Substitutions in a minibinder designed against an alphaproteobacterial ATPase

Target sequence: MQTDQIDDHAVMLTGSTLVISRWLPGPAERIWRYLTDSELRRKWLAAGEMEPVAGSALELVWRNDELSHSGDRRPEGFAEEQRMESRVIAIDPPRLLTIGWGAGDVTFELREEGERVLLTLTHRGLDDPRDRLMTASGWHMHLDILVSEANGEPPASFWSGWVKLRDDYARRLNA

Starting binder sequence: SEDDRILKAIFILMLTAHPEVEEQYPKLLMEVVSEQVKKKIEKGAPLSEILDFLERVKKVLEEVRRLKQ

The two are predicted to dock like this:
């Protein structure tokens, strides 16, 4: 098996554990800032000040309209802003960050290979089948934006991109 | 195939594992294997298909061990 041929898609390893991986331009310290700095993280995921210490609380704040191009409308039923209380569970800069996520957690791991960094995201505690689709398609869309931001390229628009991914994952996860 | 995607994801995860989380992966691997074998049994897969899957899991683990030396 070769790491150069990474599939961009999320994989449900079990009914409750999701993994998704992406190559990013290095070094790892640069990508680490996109995970830990509120202003950089809001460019692809969510704002929220984070102390780099296990046990510290943080509140993640999503505003996905800000990740969307002009004219790309938020689907009905979604709020302009979503908030989630979290905390740092484990941290080892610049390689490991685990944060709380509802009843579960999300782990980001960074591994340098040459001038690239492999980010691997593991989301545990997806026990409710209804959350799998939304979580898989959400991470995929957010990570697509991160890849573009880290490469200095204009990202795709969040809402329209997400809708397409949701439909794709609905087929993929029911197959 | 679904098996191919799962096995590749396990390979990447275990190859890149940070020491603080590496100890969790034997349990995760057992859950993955158990769930996939259960699926195959429920679909009426022949024993040869199940054995082939288990051999592929073994090969993934051997390759991870080799690359982490």
């Amino acid at each position: 098996m070769q790491t150069d041929q990474i599939d961009d898609h999320a994989v449900m390893l079990t009914g409750s554990t999701l993994v998704i991986s992406r190559w990013l331009p290095g070094p790892a310290e640069r990508i680490w800032r996109y995970l830990t700095d509120s202003e950089l993280r809001r460019k692809w995921l969510a704002a929220g000040e984070m102390e780099p210490v296990a046990g510290s609380a943080l509140e993640l704040v999503w505003r996905n309209d800000e990740l969307s191009h002009s004219g790309d409308r938020r689907p009905e039923g979604f709020a302009e802003e979503q908030r989630m209380e979290s905390r740092v569970i484990a941290i080892d800069p610049p390689r490991l960050l685990t944060i709380g996520w509802g009843a579960g957690d999300v782990t980001f791991e960074l591994r340098e290979e040459g001038e690239r960094v492999l980010l691997t995201l593991t989301h545990r505690g997806l026990d409710d089948p209804r959350d799998r689709l939304m979580t898989a398609s959400g991470w995929h869309m957010h990570l697509d934006i991160l890849v573009s931001e880290a490469n200095g390229e204009p990202p795709a628009s969040f809402w329209s991109g997400w809708v397409k991914l949701r439909d794709d994952y609905a087929r993929r996860l029911n197959a | 195939s679904e098996d191919d995607r799962i096995l590749k994801a396990i390979f990447i995860l275990m190859l890149t594992a940070h020491p603080e989380v590496e100890e969790q992966y034997p349990k995760l691997l057992m859950e993955v294997v158990s769930e996939q074998v259960k699926k195959k049994i429920e679909k009426g897969a022949p024993l040869s298909e199940i054995l082939d899957f288990l051999e592929r899991v073994k090969k993934v683990l051997e390759e991870v061990r080799r690359l982490k030396q």

The site lay mainly on the strands of the ATPase and the adjoining loops, including the N-terminus. The 69-residue, three-helix binder met it chiefly through its first two helices and the loop between them. All structures and binding effects reported here were predicted by computation, and none was measured. Each variant was built on and compared with the baseline, the best design up to that point. Substitutions always refer to the binder.

With isoleucine 6 to valine, phenylalanine 11 to tryptophan and glutamate 35 to leucine, binding was expected to fall far below the baseline. On the first helix, Val6 remained at the edge of the interface, while the larger Trp11 reached from target Met1 to Gln2 and Thr3. On the second, Leu35 still lay against target Thr14 but could not reproduce the glutamate's hydrogen bond to the Gly15 backbone, a possible source of the decline.

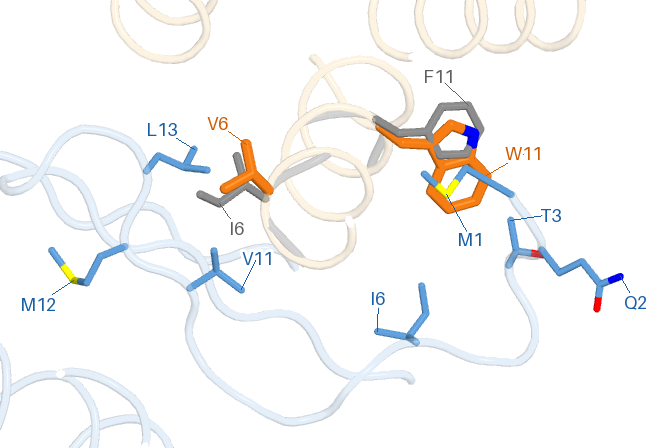
Phenylalanine 11 to tryptophan and isoleucine 6 to valine near target Met1, Thr3 and Val11, with old side chains gray, new ones orange and target residues blue. Only one of the repeated predictions is pictured each time, with dashes for its possible hydrogen bonds; only those that persist from model to model count as bonds in the text.

The variant with isoleucine 10 to threonine and glutamate 20 to valine had a predicted affinity about level with the baseline. Either residue at position 10 only grazed target Leu13. Val20 removed a negative charge near target Asp92 but also gave up contact with Leu96, and these effects may have cancelled.

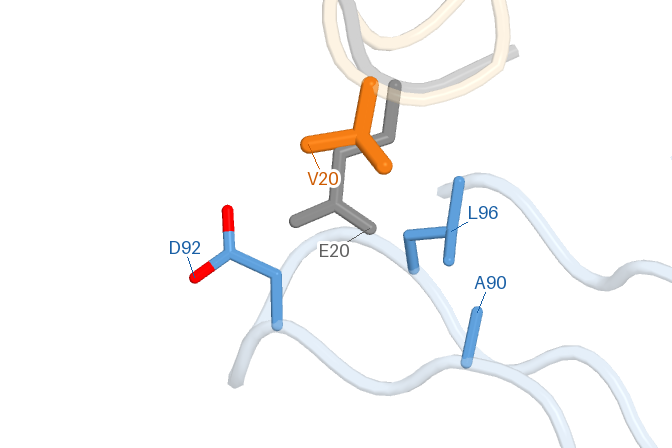
Glutamate 20 to valine beside target Ala90, Asp92 and Leu96.

Lysine 8 to glutamine with leucine 67 to glutamate was judged better in predicted binding. Gln8 stayed against target Met1, although the lysine's hydrogen bond to the Gln5 backbone disappeared. Glu67, on the third helix, brought a complementary charge just within reach of target Arg111. Binder Glu63 also gained a hydrogen bond to the Met1 backbone, and Phe11 and Thr16 reached target Thr3 and Leu118, respectively, suggesting a closer overall fit. This variant became the baseline.

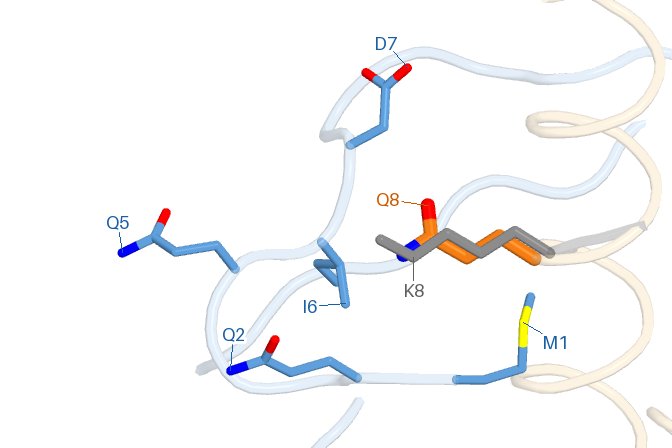
Lysine 8 to glutamine near target Met1, Gln5 and Ile6.

The form carrying glutamine 8 to phenylalanine, isoleucine 12 to tyrosine and glutamate 67 to aspartate performed worse than the baseline in the predictions. Phe8 added contact with target Ile6, while Tyr12 left that residue for Met1 and Thr3. The shorter Asp67 no longer reached target Arg111. Binder Arg5 gained a salt bridge to target Asp7, but Ala9, Phe11 and Leu15 lost packing, so the bulky rings may have displaced the first helix.

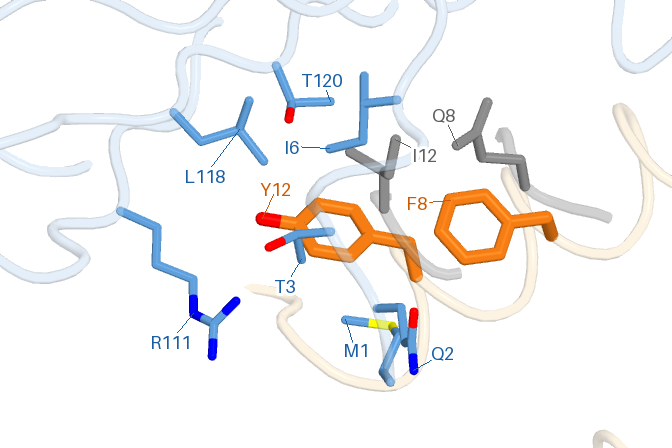
Isoleucine 12 to tyrosine and glutamine 8 to phenylalanine near target Met1, Thr3, Ile6 and Leu118.

After alanine 17 to lysine, glutamate 35 to isoleucine and glutamine 36 to leucine, binding was expected to decrease. Neither Lys17, in the loop, nor Leu36 held a steady contact with the target. Ile35, like leucine before it, kept target Thr14 but lost the hydrogen bond to Gly15. Binder Thr16 also separated from target Arg111 and Leu118.

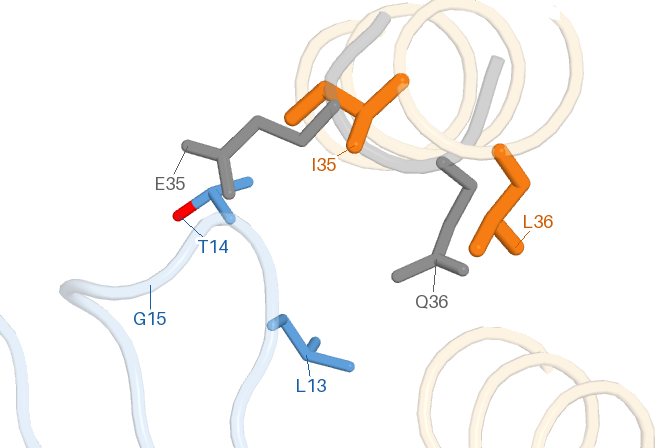
Glutamate 35 to isoleucine and glutamine 36 to leucine near target Leu13, Thr14 and Gly15.

Modelled affinity sank below the baseline with isoleucine 6 to glutamine and glutamate 31 to tyrosine. Both positions had been peripheral. Gln6 now lay against target Val11 and Leu13 and hydrogen-bonded to the Met12 backbone, and Tyr31 rested on Thr14. These gains were perhaps outweighed by losses elsewhere, including the hydrogen bond from binder Gln24 to target Arg124 and the packing of Leu15 on target Arg111.

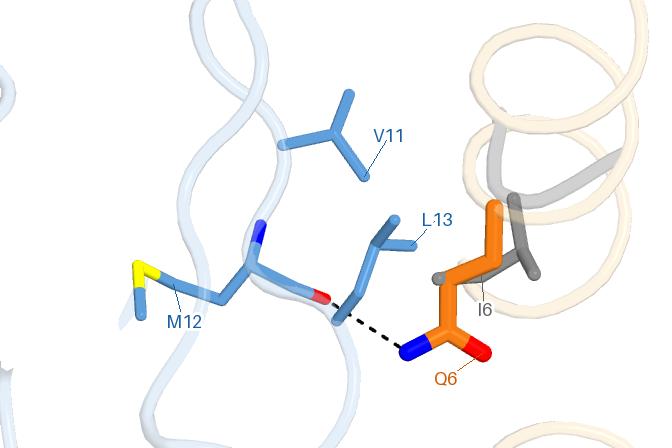
Isoleucine 6 to glutamine beside target Val11, Met12 and Leu13.

Predicted binding was judged far worse for valine 32 to leucine with glutamate 35 to leucine. In the baseline, Val32 sat on target Leu13 and Glu35 engaged Thr14 and Gly15. The variant could not be placed reliably on the target, so its contacts offered no explanation, although it again lacked a side chain at position 35 capable of hydrogen bonding.

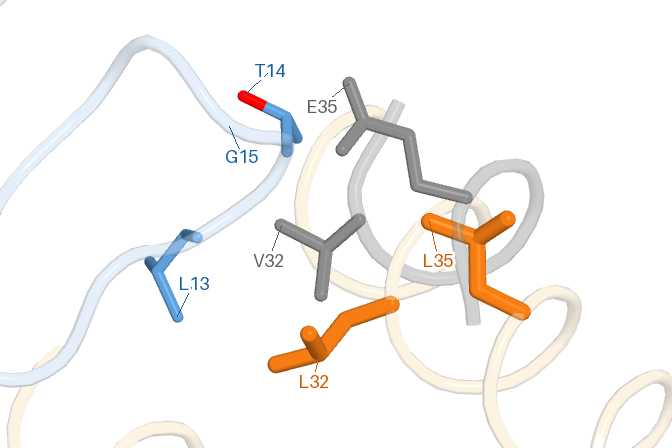
Valine 32 to leucine and glutamate 35 to leucine near target Leu13, Thr14 and Gly15.

The combination of glutamine 8 to methionine, glutamate 20 to aspartate and glutamate 63 to isoleucine was predicted to perform far worse than the baseline. Met8 preserved the contact with target Met1, and Asp20 kept an unfavorable negative charge near Asp92. The clearest change was at Ile63, which could not hydrogen-bond to the Met1 backbone and hardly reached that residue, plausibly loosening the hold on the target's N-terminus.

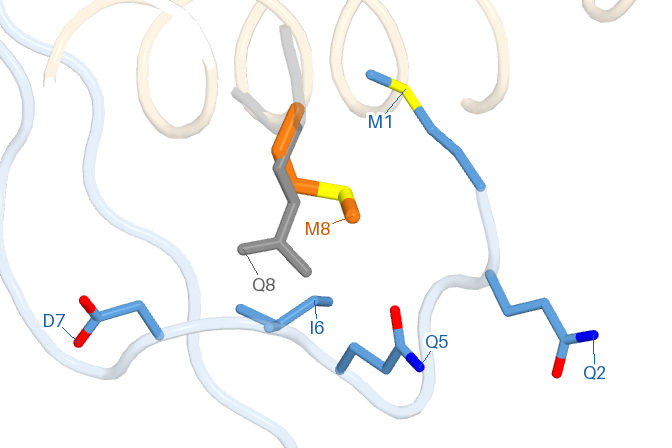
Glutamine 8 to methionine near target Met1, Gln5 and Ile6.

With glutamine 8 to histidine and histidine 18 to aspartate, weaker binding was expected. His8 met target Met1 much as glutamine had. In the loop, Asp18 formed a salt bridge with target Arg95, but it replaced the histidine's hydrogen bond to Asp92 with a like charge. That exchange was probably unfavorable at a position that also lay next to the acidic target Glu109.

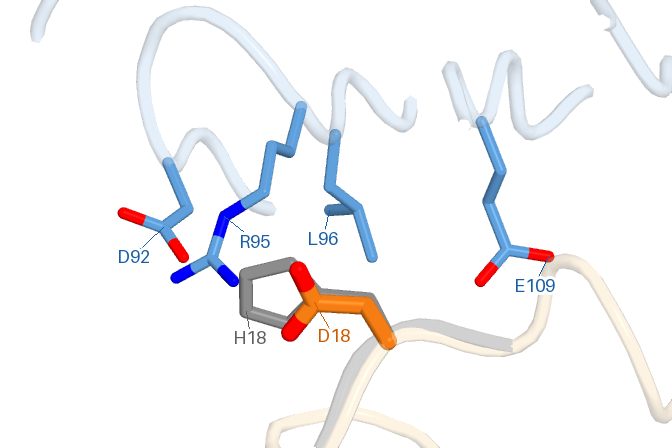
Histidine 18 to aspartate among target Asp92, Arg95, Leu96 and Glu109.

Isoleucine 12 to valine with glutamate 63 to phenylalanine lowered the computed affinity. Valine, one carbon shorter, retained target Ile6 but no longer bridged to Leu118. Phe63 lost the hydrogen bond and most of the contact with target Met1. Either loss could have contributed.

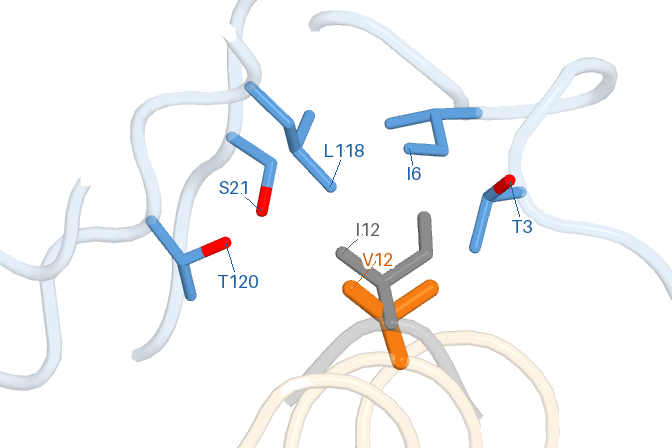
Isoleucine 12 to valine near target Ile6, Leu118 and Thr120.

The variant with glutamine 24 to leucine and glutamate 63 to tyrosine was rated far below the baseline in predicted binding. Leu24, on the second helix, could not accept a hydrogen bond from target Arg124 and only brushed it. Tyr63, despite its hydroxyl, did not replace the glutamate's bond to target Met1. Polar attachments were thus lost in separate parts of the site.

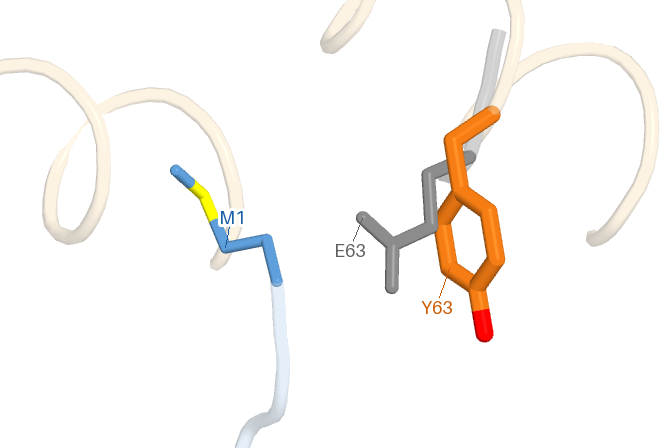
Glutamate 63 to tyrosine beside target Met1.

The form with phenylalanine 11 to tyrosine and glutamate 67 to tryptophan fared far worse than the baseline in the calculations. Tyr11 kept target Met1 but lost Thr3. Trp67 stacked against target Arg111 at the cost of the complementary charge, and binder Glu63 lost its packing on Met1. These modest shifts did not readily account for so large a decline.

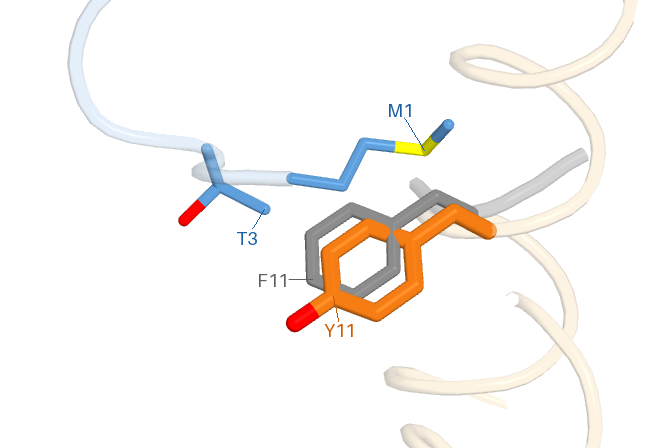
Phenylalanine 11 to tyrosine beside target Met1 and Thr3.

Binding was expected to stay about level after alanine 17 to leucine and valine 32 to alanine, and the baseline was retained. Leu17 made no steady contact, while Ala32 still reached target Leu13, suggesting that a small side chain sufficed there. The first helix traded contacts, with Gln8 gaining target Ile6 and Thr16 losing target Arg111 and Leu118.

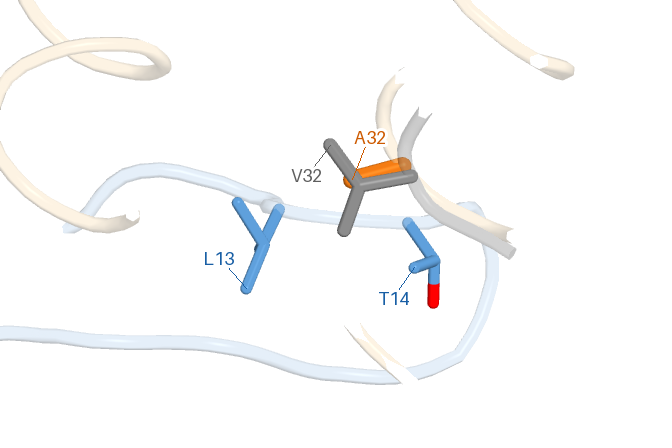
Valine 32 to alanine beside target Leu13 and Thr14.

Predicted affinity rose above the baseline with arginine 5 to lysine and valine 21 to asparagine. Lys5 left a positive charge near target Arg172, as before. Asn21, on the second helix, exchanged nonpolar contact with target Leu96 for a hydrogen bond to Glu109, whose carboxylate suits an amide donor. This bond may have helped, as may a new one between the backbone of binder Glu67 and target Arg111. Both substitutions were carried forward.

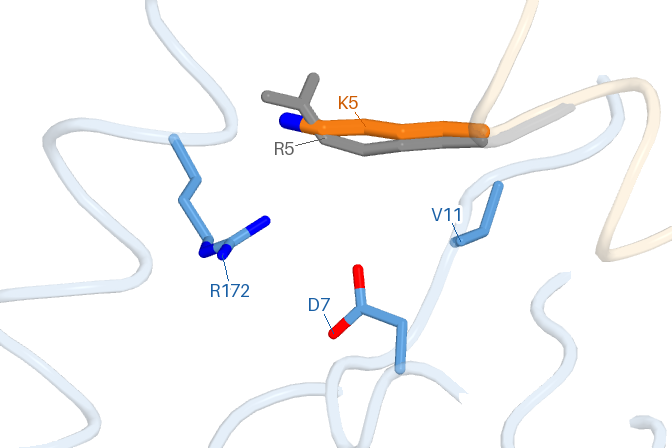
Arginine 5 to lysine near target Asp7, Val11 and Arg172.

Leucine 13 to glutamine, glutamate 20 to tyrosine and proline 26 to lysine together were judged to improve predicted binding. Binder Leu13 had only skimmed the target's strands, whereas Gln13 settled on Thr120 and hydrogen-bonded to Thr122, a polar match for that surface. Tyr20 removed the like charge near target Asp92 and, unlike the earlier valine, covered Ala90 and Leu96. Lys26 made no steady contact, though replacing proline may have steadied the second helix. The individual contributions were not separated, and all three entered the baseline.

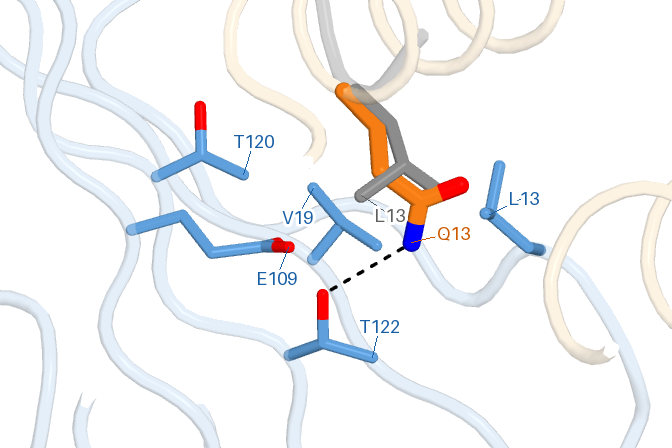
Leucine 13 to glutamine near target Glu109, Thr120 and Thr122.

The form with leucine 15 to glutamine and glutamate 31 to aspartate was predicted to underperform the baseline. Gln15 kept the backbone hydrogen bond to target Arg111 but lost the leucine's packing against it, and binder Glu67 lost its bond to the same arginine. Asp31 remained marginal at target Thr14, making the looser hold on Arg111 the likelier cause.

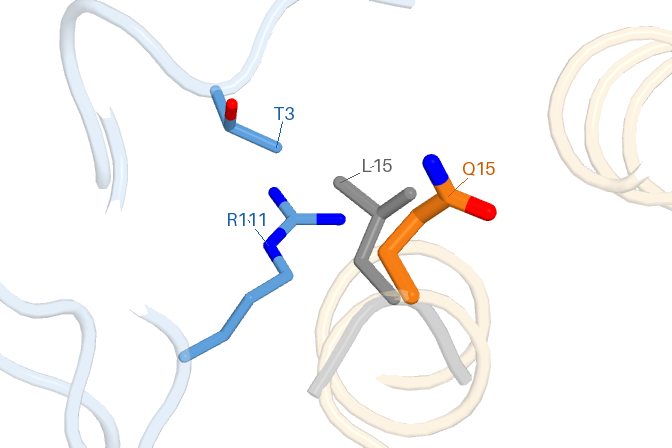
Leucine 15 to glutamine beside target Thr3 and Arg111.

With isoleucine 6 to tryptophan and glutamate 63 to tyrosine, binding was expected to decline. Trp6 added packing on target Val11 and Leu13. Tyr63 lay against target Met1 this time but again lacked the backbone hydrogen bond. Binder Glu35 also lost its packing on target Thr14, and Glu67 came near the like charge of target Glu113.

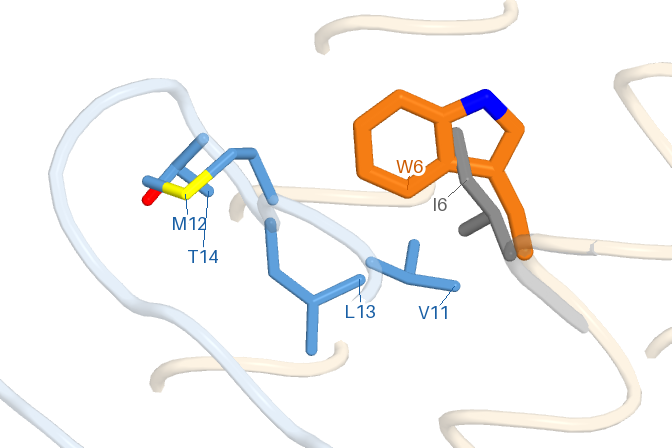
Isoleucine 6 to tryptophan beside target Val11, Met12 and Leu13.

Modelled affinity dropped far below the baseline with threonine 16 to proline and alanine 17 to arginine. At the end of the first helix, Thr16 had nestled among target Arg111, Leu118 and Thr120 and hydrogen-bonded to Thr120. Pro16 lost all of this and touched Glu109 instead, while Arg17 only grazed that glutamate. Proline lacks both the hydroxyl and a backbone NH and may have distorted the helix, since binder Ile12 and Gln13 also lost packing.

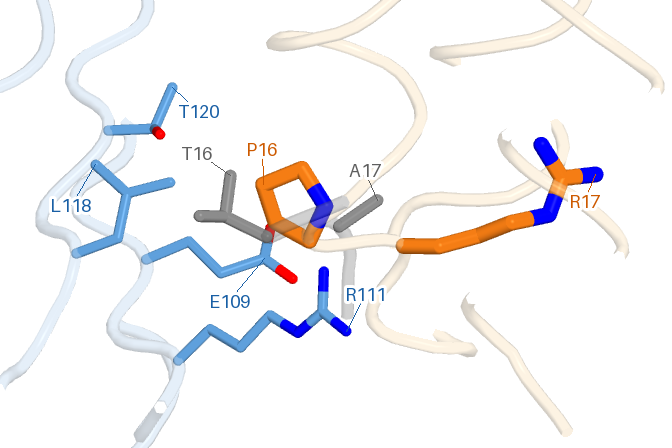
Threonine 16 to proline and alanine 17 to arginine near target Glu109, Arg111, Leu118 and Thr120.

The best design overall combined arginine 5 to lysine, lysine 8 to glutamine, leucine 13 to glutamine, glutamate 20 to tyrosine, valine 21 to asparagine, proline 26 to lysine and leucine 67 to glutamate. Its interface was modelled with confidence, and its predicted binding was far better than that of the starting design.

Final binder sequence: SEDDKILQAIFIQMLTAHPYNEEQYKKLLMEVVSEQVKKKIEKGAPLSEILDFLERVKKVLEEVRREKQ

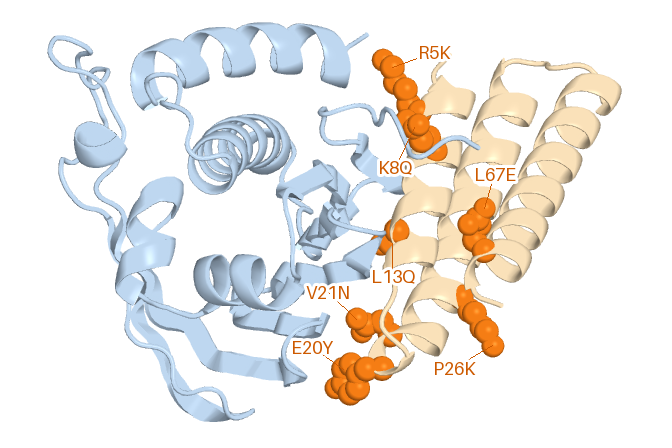
The final complex, with the target pale blue, the binder pale orange and side chains that differ from the start as orange spheres.

Because substitutions were tested in groups, preferences at single positions remained inferences. On the first helix, the predictions favored nonpolar packing by Phe11 on target Met1 and Thr3, Ile12 on Ile6 and Leu118, and Leu15 on Arg111, together with hydrogen bonds from Gln13 and Thr16 to target Thr122 and Thr120. In the loop and second helix, they favored His18 as a partner for target Asp92, an uncharged aromatic at position 20 over Ala90 and Leu96, and hydrogen-bonding Asn21 and Tyr25 at Glu109. Gln24 stayed beside target Arg124, and the nonpolar Leu28 and Val32 covered target Leu13, with alanine tolerated at position 32. Glutamates were preferred at positions 35 and 63, where they bonded to the backbone of target Gly15 and Met1, and at position 67 near Arg111.

The predictions disfavored every variant that replaced Glu35 or Glu63 with a hydrophobic or aromatic residue. They also weighed against an acid at position 18, proline at 16, a basic residue at 17, and larger or smaller side chains at 12. Added contact at positions 6, 8 and 11 brought no predicted benefit in the combinations tried, suggesting that this target rewards well-placed hydrogen bonds and snug packing more than bulk.